# Tuning an antibody Fv against the mRNA interferase RelE/StbE

The target was the mRNA interferase RelE/StbE from Actinomycetes, a member of a family of bacterial toxins that cleave mRNA. The site addressed by the antibody Fv lay mostly on a helical stretch near the start of the target sequence, together with a neighboring strand.

Target sequence: MTYEIIWEPRATNAALRFLKDDPVGLSAVYETVDTLAAEPRPANSIPYGSDDVLRLHIGDYRILYLIDDDVIRILVTHLGRVT

Starting Fv: VH: EVQLVQSGAEVKKPGESLKISCKGSGYTKGIQIIGWVRQMPGKGLEWMGIIIARINFIRYSPSFQGQVTISADKSITTAYLQWSSLKASDTAMYYCARLVILKNGIDLHWGQGTLVTVSS VL: DIVMTQTPLSSPVTLGQPASISCRSSQSLVDSYGRNYLYWLQQRPGQPPRLLIYEASKRASGVPDRFSGSGAGTDFTLKISRVEAEDVGVYYCMQDLDFTWTFGGGTKVEIK

Predicted complex (target, then binder):
Amino acid sequence: MTYEIIWEPRATNAALRFLKDDPVGLSAVYETVDTLAAEPRPANSIPYGSDDVLRLHIGDYRILYLIDDDVIRILVTHLGRVT
Amino acid sequence: EVQLVQSGAEVKKPGESLKISCKGSGYTKGIQIIGWVRQMPGKGLEWMGIIIARINFIRYSPSFQGQVTISADKSITTAYLQWSSLKASDTAMYYCARLVILKNGIDLHWGQGTLVTVSS
Amino acid sequence: DIVMTQTPLSSPVTLGQPASISCRSSQSLVDSYGRNYLYWLQQRPGQPPRLLIYEASKRASGVPDRFSGSGAGTDFTLKISRVEAEDVGVYYCMQDLDFTWTFGGGTKVEIK
Repeated sequence: MTYEIIWEPRATNAALRFLKDDPVGLSAVYETVDTLAAEPRPANSIPYGSDDVLRLHIGDYRILYLIDDDVIRILVTHLGRVT
Repeated sequence: EVQLVQSGAEVKKPGESLKISCKGSGYTKGIQIIGWVRQMPGKGLEWMGIIIARINFIRYSPSFQGQVTISADKSITTAYLQWSSLKASDTAMYYCARLVILKNGIDLHWGQGTLVTVSS
Repeated sequence: DIVMTQTPLSSPVTLGQPASISCRSSQSLVDSYGRNYLYWLQQRPGQPPRLLIYEASKRASGVPDRFSGSGAGTDFTLKISRVEAEDVGVYYCMQDLDFTWTFGGGTKVEIK
């Protein structure tokens, strides 16, 4: 079963900003998010407030994503970086 | 080695629609940016726009905004360039280019080009 | 938009002699980490463009070491130390800062 990955506008805008400043670090984020399509709840993902909102750490980055099992979709809702 | 394969040459009349494609081979790590570039006969390279399909981002050159549509399929392996109504001035070679940002550098590969001829 | 100005428009050279191509951008192409978002492309007659240089000075895979790039900020140079017959074509500088691409007008290198 393969989930469709959708980036919400806030996350897309953050990705564009980080891609300009740290293209290598953001490439790691992109590759890790891609793996969620086949495995939406990996062991290193942490529930964040509810069972279907999860947080994942990738190097200096944090992503927040929502799993929608009804339509087989993952929404990437937030991307942040600790500098 | 990454290969970009574009759809074949087209001969069209003014007012007709057209959708041309650019398919990348193989799995690619990193952020993939697909750009479309026009080269009119005997002229230089003109950027039309880019798509970063995975993050739902498209940007058009101001000269081409509203003139063409850039898209990609769900698998993000194929990008498209399309016109709703061709003009004779659209006669040109159209290239796609894939820019991939890697840990240790940049890959920028070009498709073979799609010649579009629009004549009455 | 960032404007890229290339000189010369045409560079006829004798085989084995050097060629030098200049590119100037209307804005600095350097990011906060010191990387210059400047590329050099080669287009041989009848062929698609090919990447020669990225980040102003780094040679792409398979590019001979007779090609070298230099410069930073707004002023960039491509040098061909010894021009060979296969080097005939049009050379373009390109920038991709801020998710827009712009190209220089091109420099035709030809054997005289």

Nothing here was measured; all structures and binding outcomes were computed predictions.

Antibody residues carry the prefix H: for the heavy chain or L: for the light chain, and residues without a prefix belong to the target. Numbering runs sequentially along each chain and follows no antibody scheme. Each trial made one replacement in the parent, meaning the best design up to that point.

## Trial 1: H:I52L

The binder bearing H:I52L was predicted to hold the target less well than the parent. In CDR-H2, H:Ile52 had only grazed Leu16 and Leu19. The variant could not be placed reliably on the target, so its contacts were unknown. Leucine branches one carbon farther from the backbone than isoleucine, which may have disturbed packing within the loop. H:Ile52 stayed.

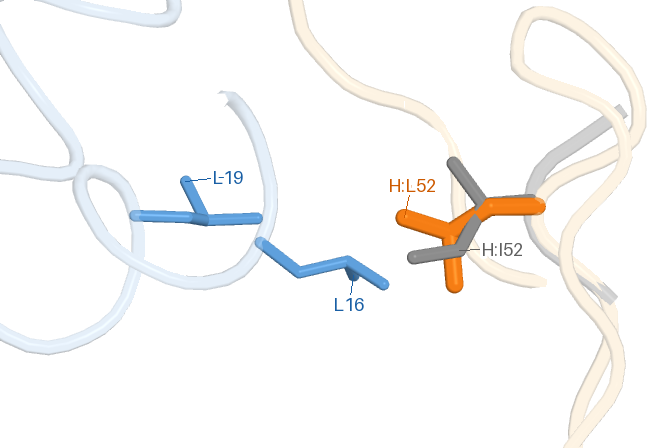
H:I52L beside Leu16 and Leu19, with the old side chain gray, the new one orange and target residues blue, as in every close-up. Dashes in these pictures mark polar contacts in a single prediction; the description keeps to bonds found in a majority of the models.

## Trial 2: L:L97E

For L:L97E, predicted binding went down. L:Leu97 in CDR-L3 had made slight contact with Lys20, so a glutamate might have been expected to form a salt bridge. No dependable model of the complex emerged, however, and the loss remained unexplained. A nearby opposite charge was evidently not enough, and the leucine was retained.

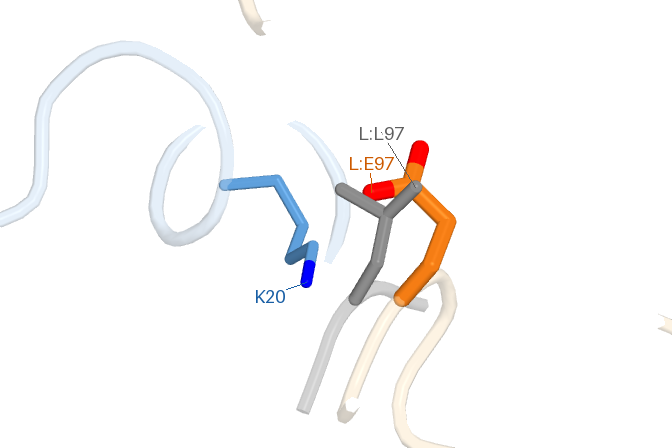
L:L97E next to the target's Lys20.

## Trial 3: L:D98I

Calculations indicated that L:D98I disfavored complex formation. In the parent, L:Asp98 of CDR-L3 formed a salt bridge with Lys20. The variant's position on the target was uncertain, but isoleucine cannot pair with a charge, so removal of that bridge was a plausible cause. The replacement was dropped.

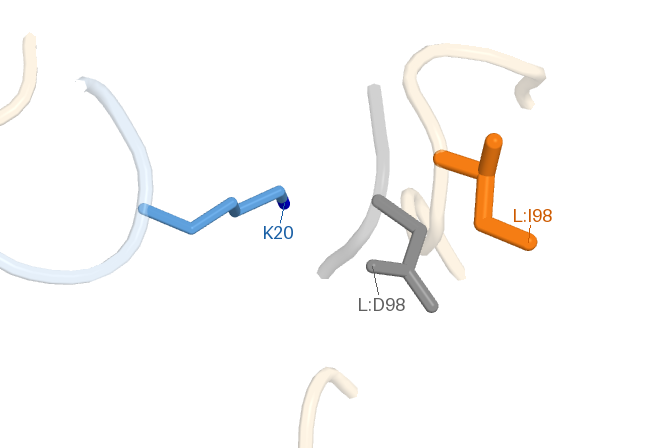
L:D98I with the target's Lys20.

## Trial 4: H:I55Y

Compared with the parent, the H:I55Y variant ranked lower for predicted binding. H:Ile55 in CDR-H2 had rested against Trp7 and Leu16 and made a backbone hydrogen bond with Thr12. No trustworthy arrangement was found for the variant. Tyrosine's long, hydroxyl-tipped ring may have fitted poorly where a compact hydrocarbon had sat. The parent stood.

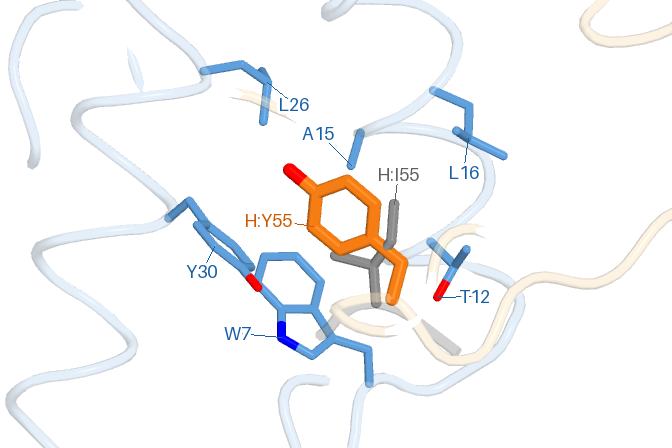
H:I55Y among Trp7, Thr12, Ala15, Leu16, Leu26 and Tyr30 of the target.

## Trial 5: L:R35T

With L:R35T, the Fv was expected to bind less readily. L:Arg35 in CDR-L1 had leaned on Pro23, and the variant gave no reliable structure for comparison. Threonine is much shorter and uncharged, so it may have lost both the reach to Pro23 and an attraction to the acidic Asp21 and Asp22. The arginine was kept.

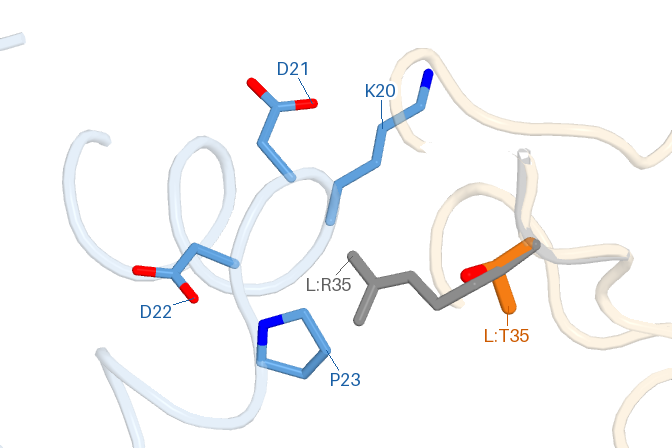
L:R35T, with the variant laid onto the parent's pose, near Lys20, Asp21, Asp22 and Pro23.

## Trial 6: H:I101F

The binder bearing H:I101F was predicted to hold the target better than the parent. In CDR-H3, H:Ile101 had touched Leu19 and Pro23, whereas the phenylalanine lay against Lys20 and Pro23. A flat aromatic face can cover both a proline ring and the hydrocarbon stem of a lysine, which probably helped.

The surrounding contacts also shifted. L:Asp96 gained a salt bridge and a backbone hydrogen bond with Lys20, and L:Tyr37 exchanged its hydrogen bond to the Lys20 backbone for packing against that residue. Meanwhile, H:Ile31 lost contact with Ser27, and L:Arg35 with Pro23. The net effect appeared to be a fuller enclosure of Lys20 by both chains. This variant became the parent.

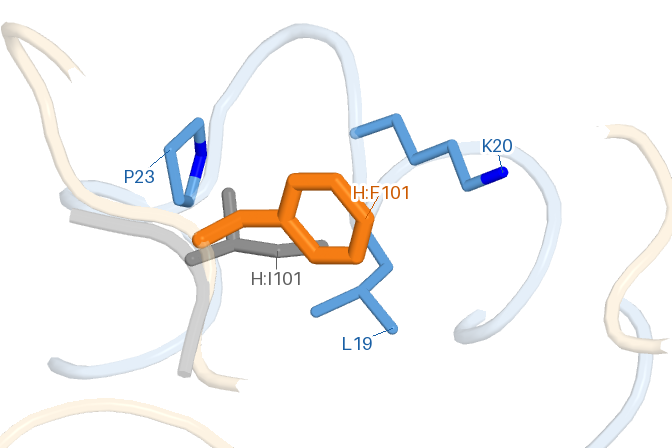
H:I101F, with the old binder laid onto the new pose, beside Leu19, Lys20 and Pro23.

## Trial 7: L:Y33K

For L:Y33K, computed binding went up. L:Tyr33 in CDR-L1 had packed against Asp21 and hydrogen-bonded to it, and the lysine formed a salt bridge with the same residue. This suggested that a flexible, positively charged side chain complemented the carboxylate better than a neutral ring did. The replacement was carried forward alongside H:I101F.

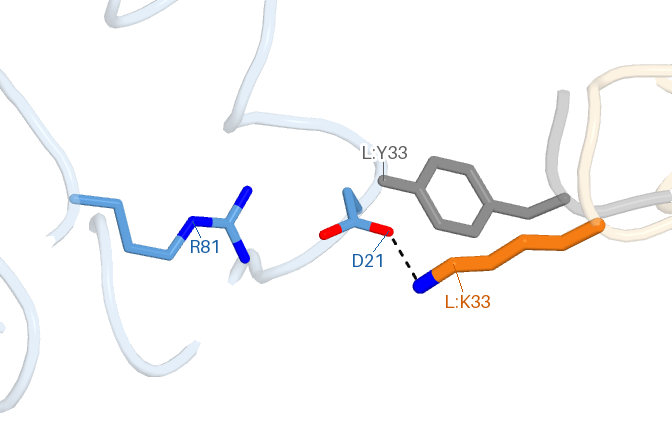
L:Y33K with the target's Asp21 and Arg81.

## Trial 8: H:F57T

Calculations indicated that H:F57T was roughly neutral toward complex formation. H:Phe57 in CDR-H2 had covered Thr12 and Leu16, which the smaller threonine only brushed. The backbone hydrogen bonds from H:Arg54 to Trp7 and from H:Ile55 to Thr12 also disappeared, as did the packing of H:Ile55 against Trp7. The contacts did not explain why these losses cost so little. With no clear gain, the parent kept its phenylalanine.

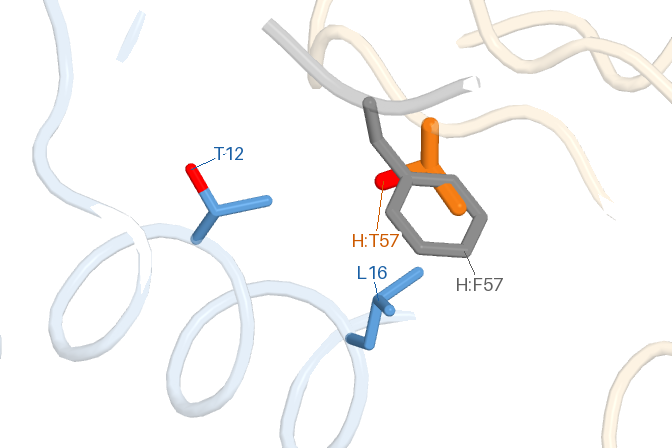
H:F57T beside the target's Thr12 and Leu16.

## Trial 9: H:L102G

Set against the parent, the H:L102G variant ranked lower for predicted binding. H:Leu102 in CDR-H3 had just reached Pro23, and glycine made no lasting contact with the target. Elsewhere, H:Asn56 gained a hydrogen bond to the Trp7 backbone. Because so little direct contact was lost, the cost may have come from glycine loosening the loop that presented H:Phe101. The leucine stayed.

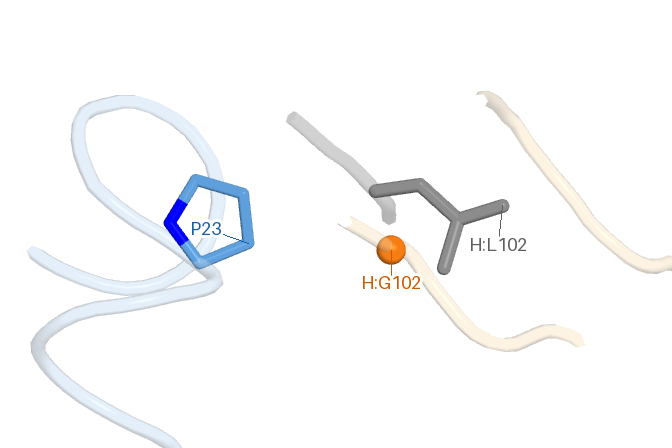
H:L102G near the target's Pro23.

## Trial 10: H:I55T

With H:I55T, the modelled Fv bound less readily. In this parent, H:Ile55 nestled among Trp7, Thr12, Ala15 and Leu16 and made its backbone hydrogen bond with Thr12. Threonine touched only Trp7 and Tyr30, and H:Arg54 lost its backbone hydrogen bond with Trp7. Together with the tyrosine result, this suggested that the patch suited a medium-sized, wholly nonpolar side chain. The variant was set aside.

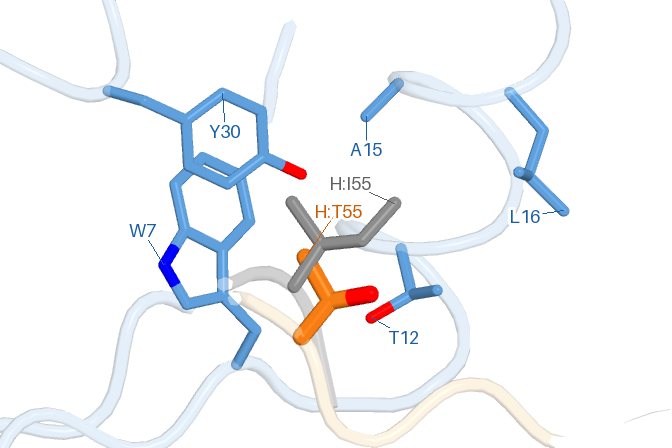
H:I55T among Trp7, Thr12, Ala15, Leu16 and Tyr30 of the target.

## Trial 11: H:F101S

The binder bearing H:F101S was predicted to hold the target far less well than the parent. Serine still touched Pro23 but gave up the phenylalanine's contact with Lys20, and L:Leu97 lost a backbone hydrogen bond with that lysine. A hydrogen bond gained between H:Asn56 and the Trp7 backbone did not compensate. The small polar side chain probably left a gap where the ring had been. H:Phe101 was retained.

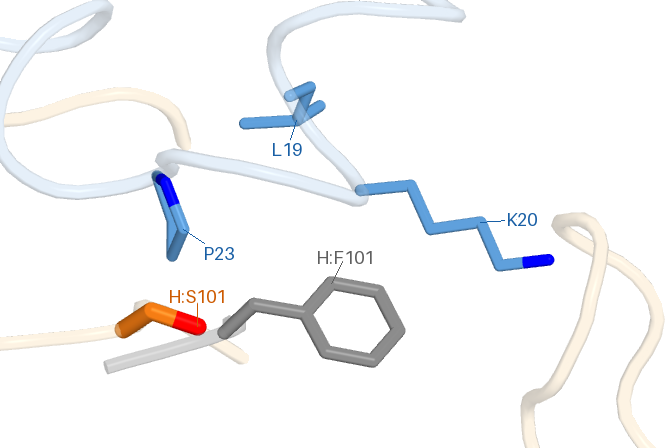
H:F101S with the target's Leu19, Lys20 and Pro23.

## Trial 12: H:K29F

For H:K29F, predicted binding was essentially flat. H:Lys29 in CDR-H1 had touched Glu31 in the starting design but had no persistent target contact in this parent. Phenylalanine merely skimmed Glu31, while H:Asn56 again picked up its bond to the Trp7 backbone. The position seemed too peripheral for a ring to bury much surface, and the parent was unchanged.

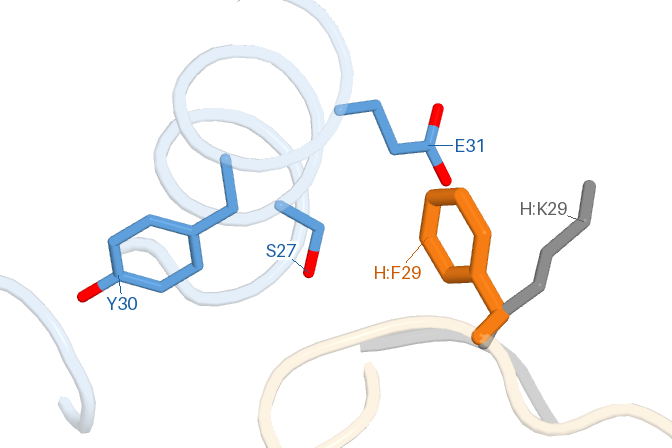
H:K29F near the target's Ser27, Tyr30 and Glu31.

## Trial 13: L:K33W

Calculations indicated that L:K33W disfavored complex formation. Tryptophan lay against Asp21 but could not reproduce the lysine's salt bridge. L:Leu97 also lost its backbone hydrogen bond with Lys20, although H:Asn56 gained its bond to the Trp7 backbone. Both aromatic residues examined here thus ranked below lysine, consistent with charge being more useful than bulk beside Asp21. L:Lys33 stayed.

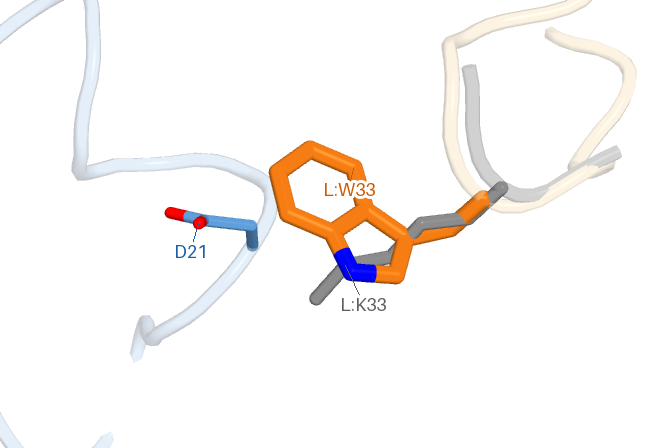
L:K33W beside the target's Asp21.

## Trial 14: H:F101W

Compared with the parent, the H:F101W variant ranked lower for computed binding. Tryptophan kept the contacts with Lys20 and Pro23 and added Leu19, so the contacts alone did not account for the decline. The larger ring may have crowded the site or strained the loop. Phenylalanine, which had outranked isoleucine, serine and tryptophan, appeared to offer the closest match in size and shape, and it was kept.

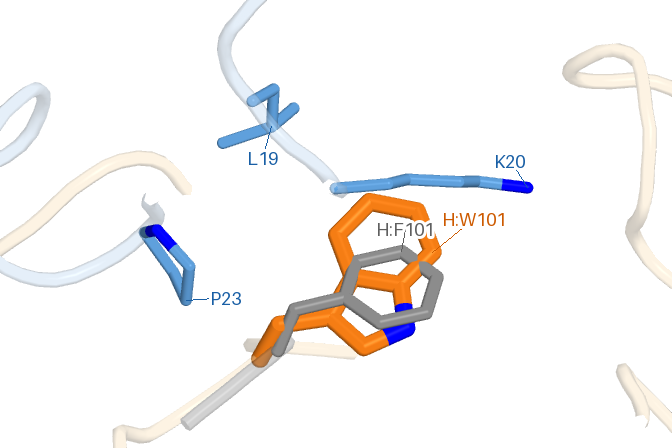
H:F101W against the target's Leu19, Lys20 and Pro23.

## Trial 15: L:Y37W

With L:Y37W, the Fv was predicted to bind more readily. Both the old and the new CDR-L1 side chains packed against Lys20, but the broader indole may have covered the lysine more fully or interacted better with its charge. H:Asn56 gained its hydrogen bond to the Trp7 backbone, though that bond had also appeared in poorer variants.

There were apparent costs as well: L:Lys33 lost its salt bridge with Asp21, and the negatively charged L:Asp31 came close to that same acidic residue. The contacts therefore explained the gain only in part. The variant became the parent.

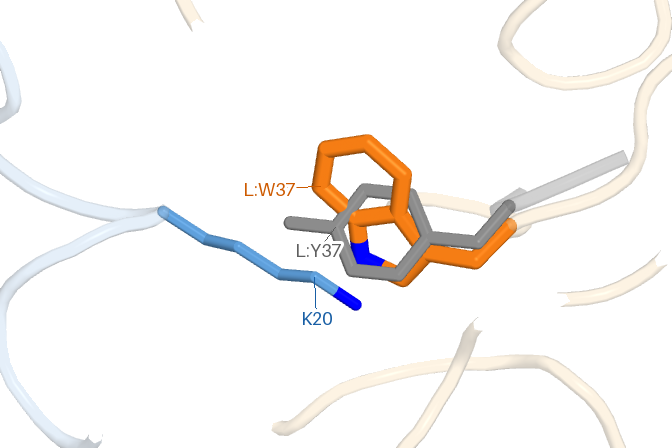
L:Y37W beside the target's Lys20.

## Trial 16: H:R54A

The binder bearing H:R54A was predicted to hold the target better than the parent. H:Arg54 in CDR-H2 had made a backbone hydrogen bond with Trp7, rested on Tyr30 and formed a salt bridge with Asp34. Alanine kept the first two interactions without the bridge, and neighboring H:Asn56 gained packing against Trp7. Immobilizing and partly desolvating an arginine can cost more than its salt bridge returns, and the small methyl group may also have let the loop settle against the target's strand. The replacement was kept.

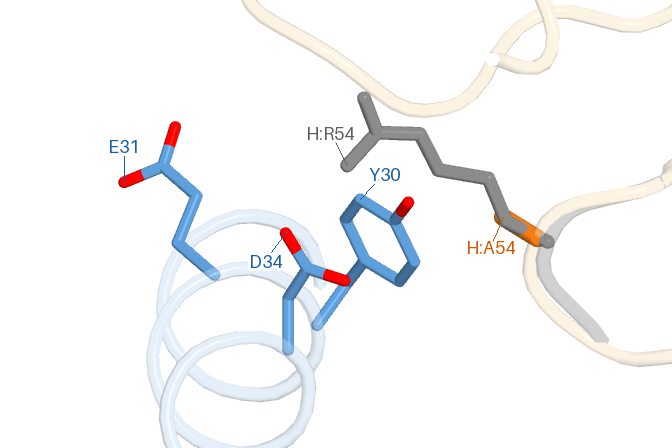
H:R54A with the target's Tyr30, Glu31 and Asp34.

## The resulting design

The best design carried H:R54A+H:I101F+L:Y33K+L:Y37W. It ranked far above the starting Fv for predicted binding, and its interface was modelled with confidence.

Final Fv: VH: EVQLVQSGAEVKKPGESLKISCKGSGYTKGIQIIGWVRQMPGKGLEWMGIIIAAINFIRYSPSFQGQVTISADKSITTAYLQWSSLKASDTAMYYCARLVFLKNGIDLHWGQGTLVTVSS VL: DIVMTQTPLSSPVTLGQPASISCRSSQSLVDSKGRNWLYWLQQRPGQPPRLLIYEASKRASGVPDRFSGSGAGTDFTLKISRVEAEDVGVYYCMQDLDFTWTFGGGTKVEIK

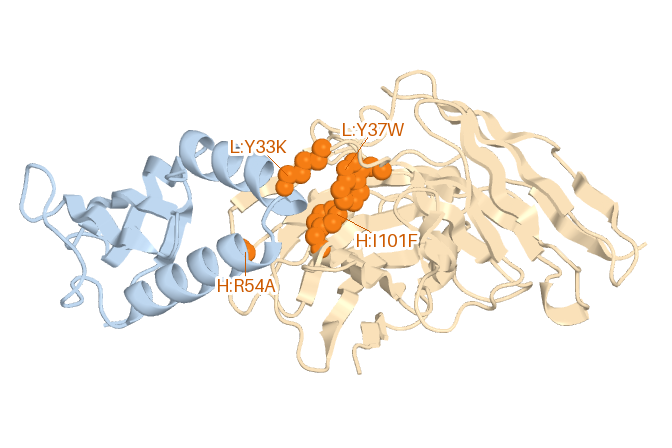
The whole final complex, with the target pale blue, the binder pale orange and side chains that differ from the start shown as orange spheres.

## What this target wants from a binder

The predictions favored surrounding Lys20 with aromatic surface and complementary charge. In the final model, H:Phe101, L:Trp37 and L:Phe99 packed against it, L:Asp96 supplied a salt bridge, and both L:Asp96 and L:Leu97 made backbone hydrogen bonds with it. Beside Asp21, long, positively charged side chains were preferred: L:Lys33 ended up touching that residue, while L:Arg35 held the salt bridge.

Nonpolar side chains carried most of the remaining helical surface. H:Ile31 lay across Leu19, Leu26, Ser27 and Tyr30, and H:Ile33 touched Leu19, although neither was varied. H:Ile55 fitted among Trp7, Thr12, Ala15 and Leu16. On either side of it, H:Ala54 and H:Asn56 hydrogen-bonded to the strand at Trp7, with the small alanine favored over arginine. H:Lys29 and H:Phe57 each tolerated the one replacement tried.

The predictions argued against shrinking or enlarging H:Phe101, placing a polar or bulky residue at H:Ile55, or exchanging L:Lys33 for an aromatic ring. They also disfavored the uncharged replacements tried at L:Arg35 and L:Asp98 in the starting design. Even light contact did not make a position free to change, since H:I52L, L:L97E and H:L102G all lowered predicted binding.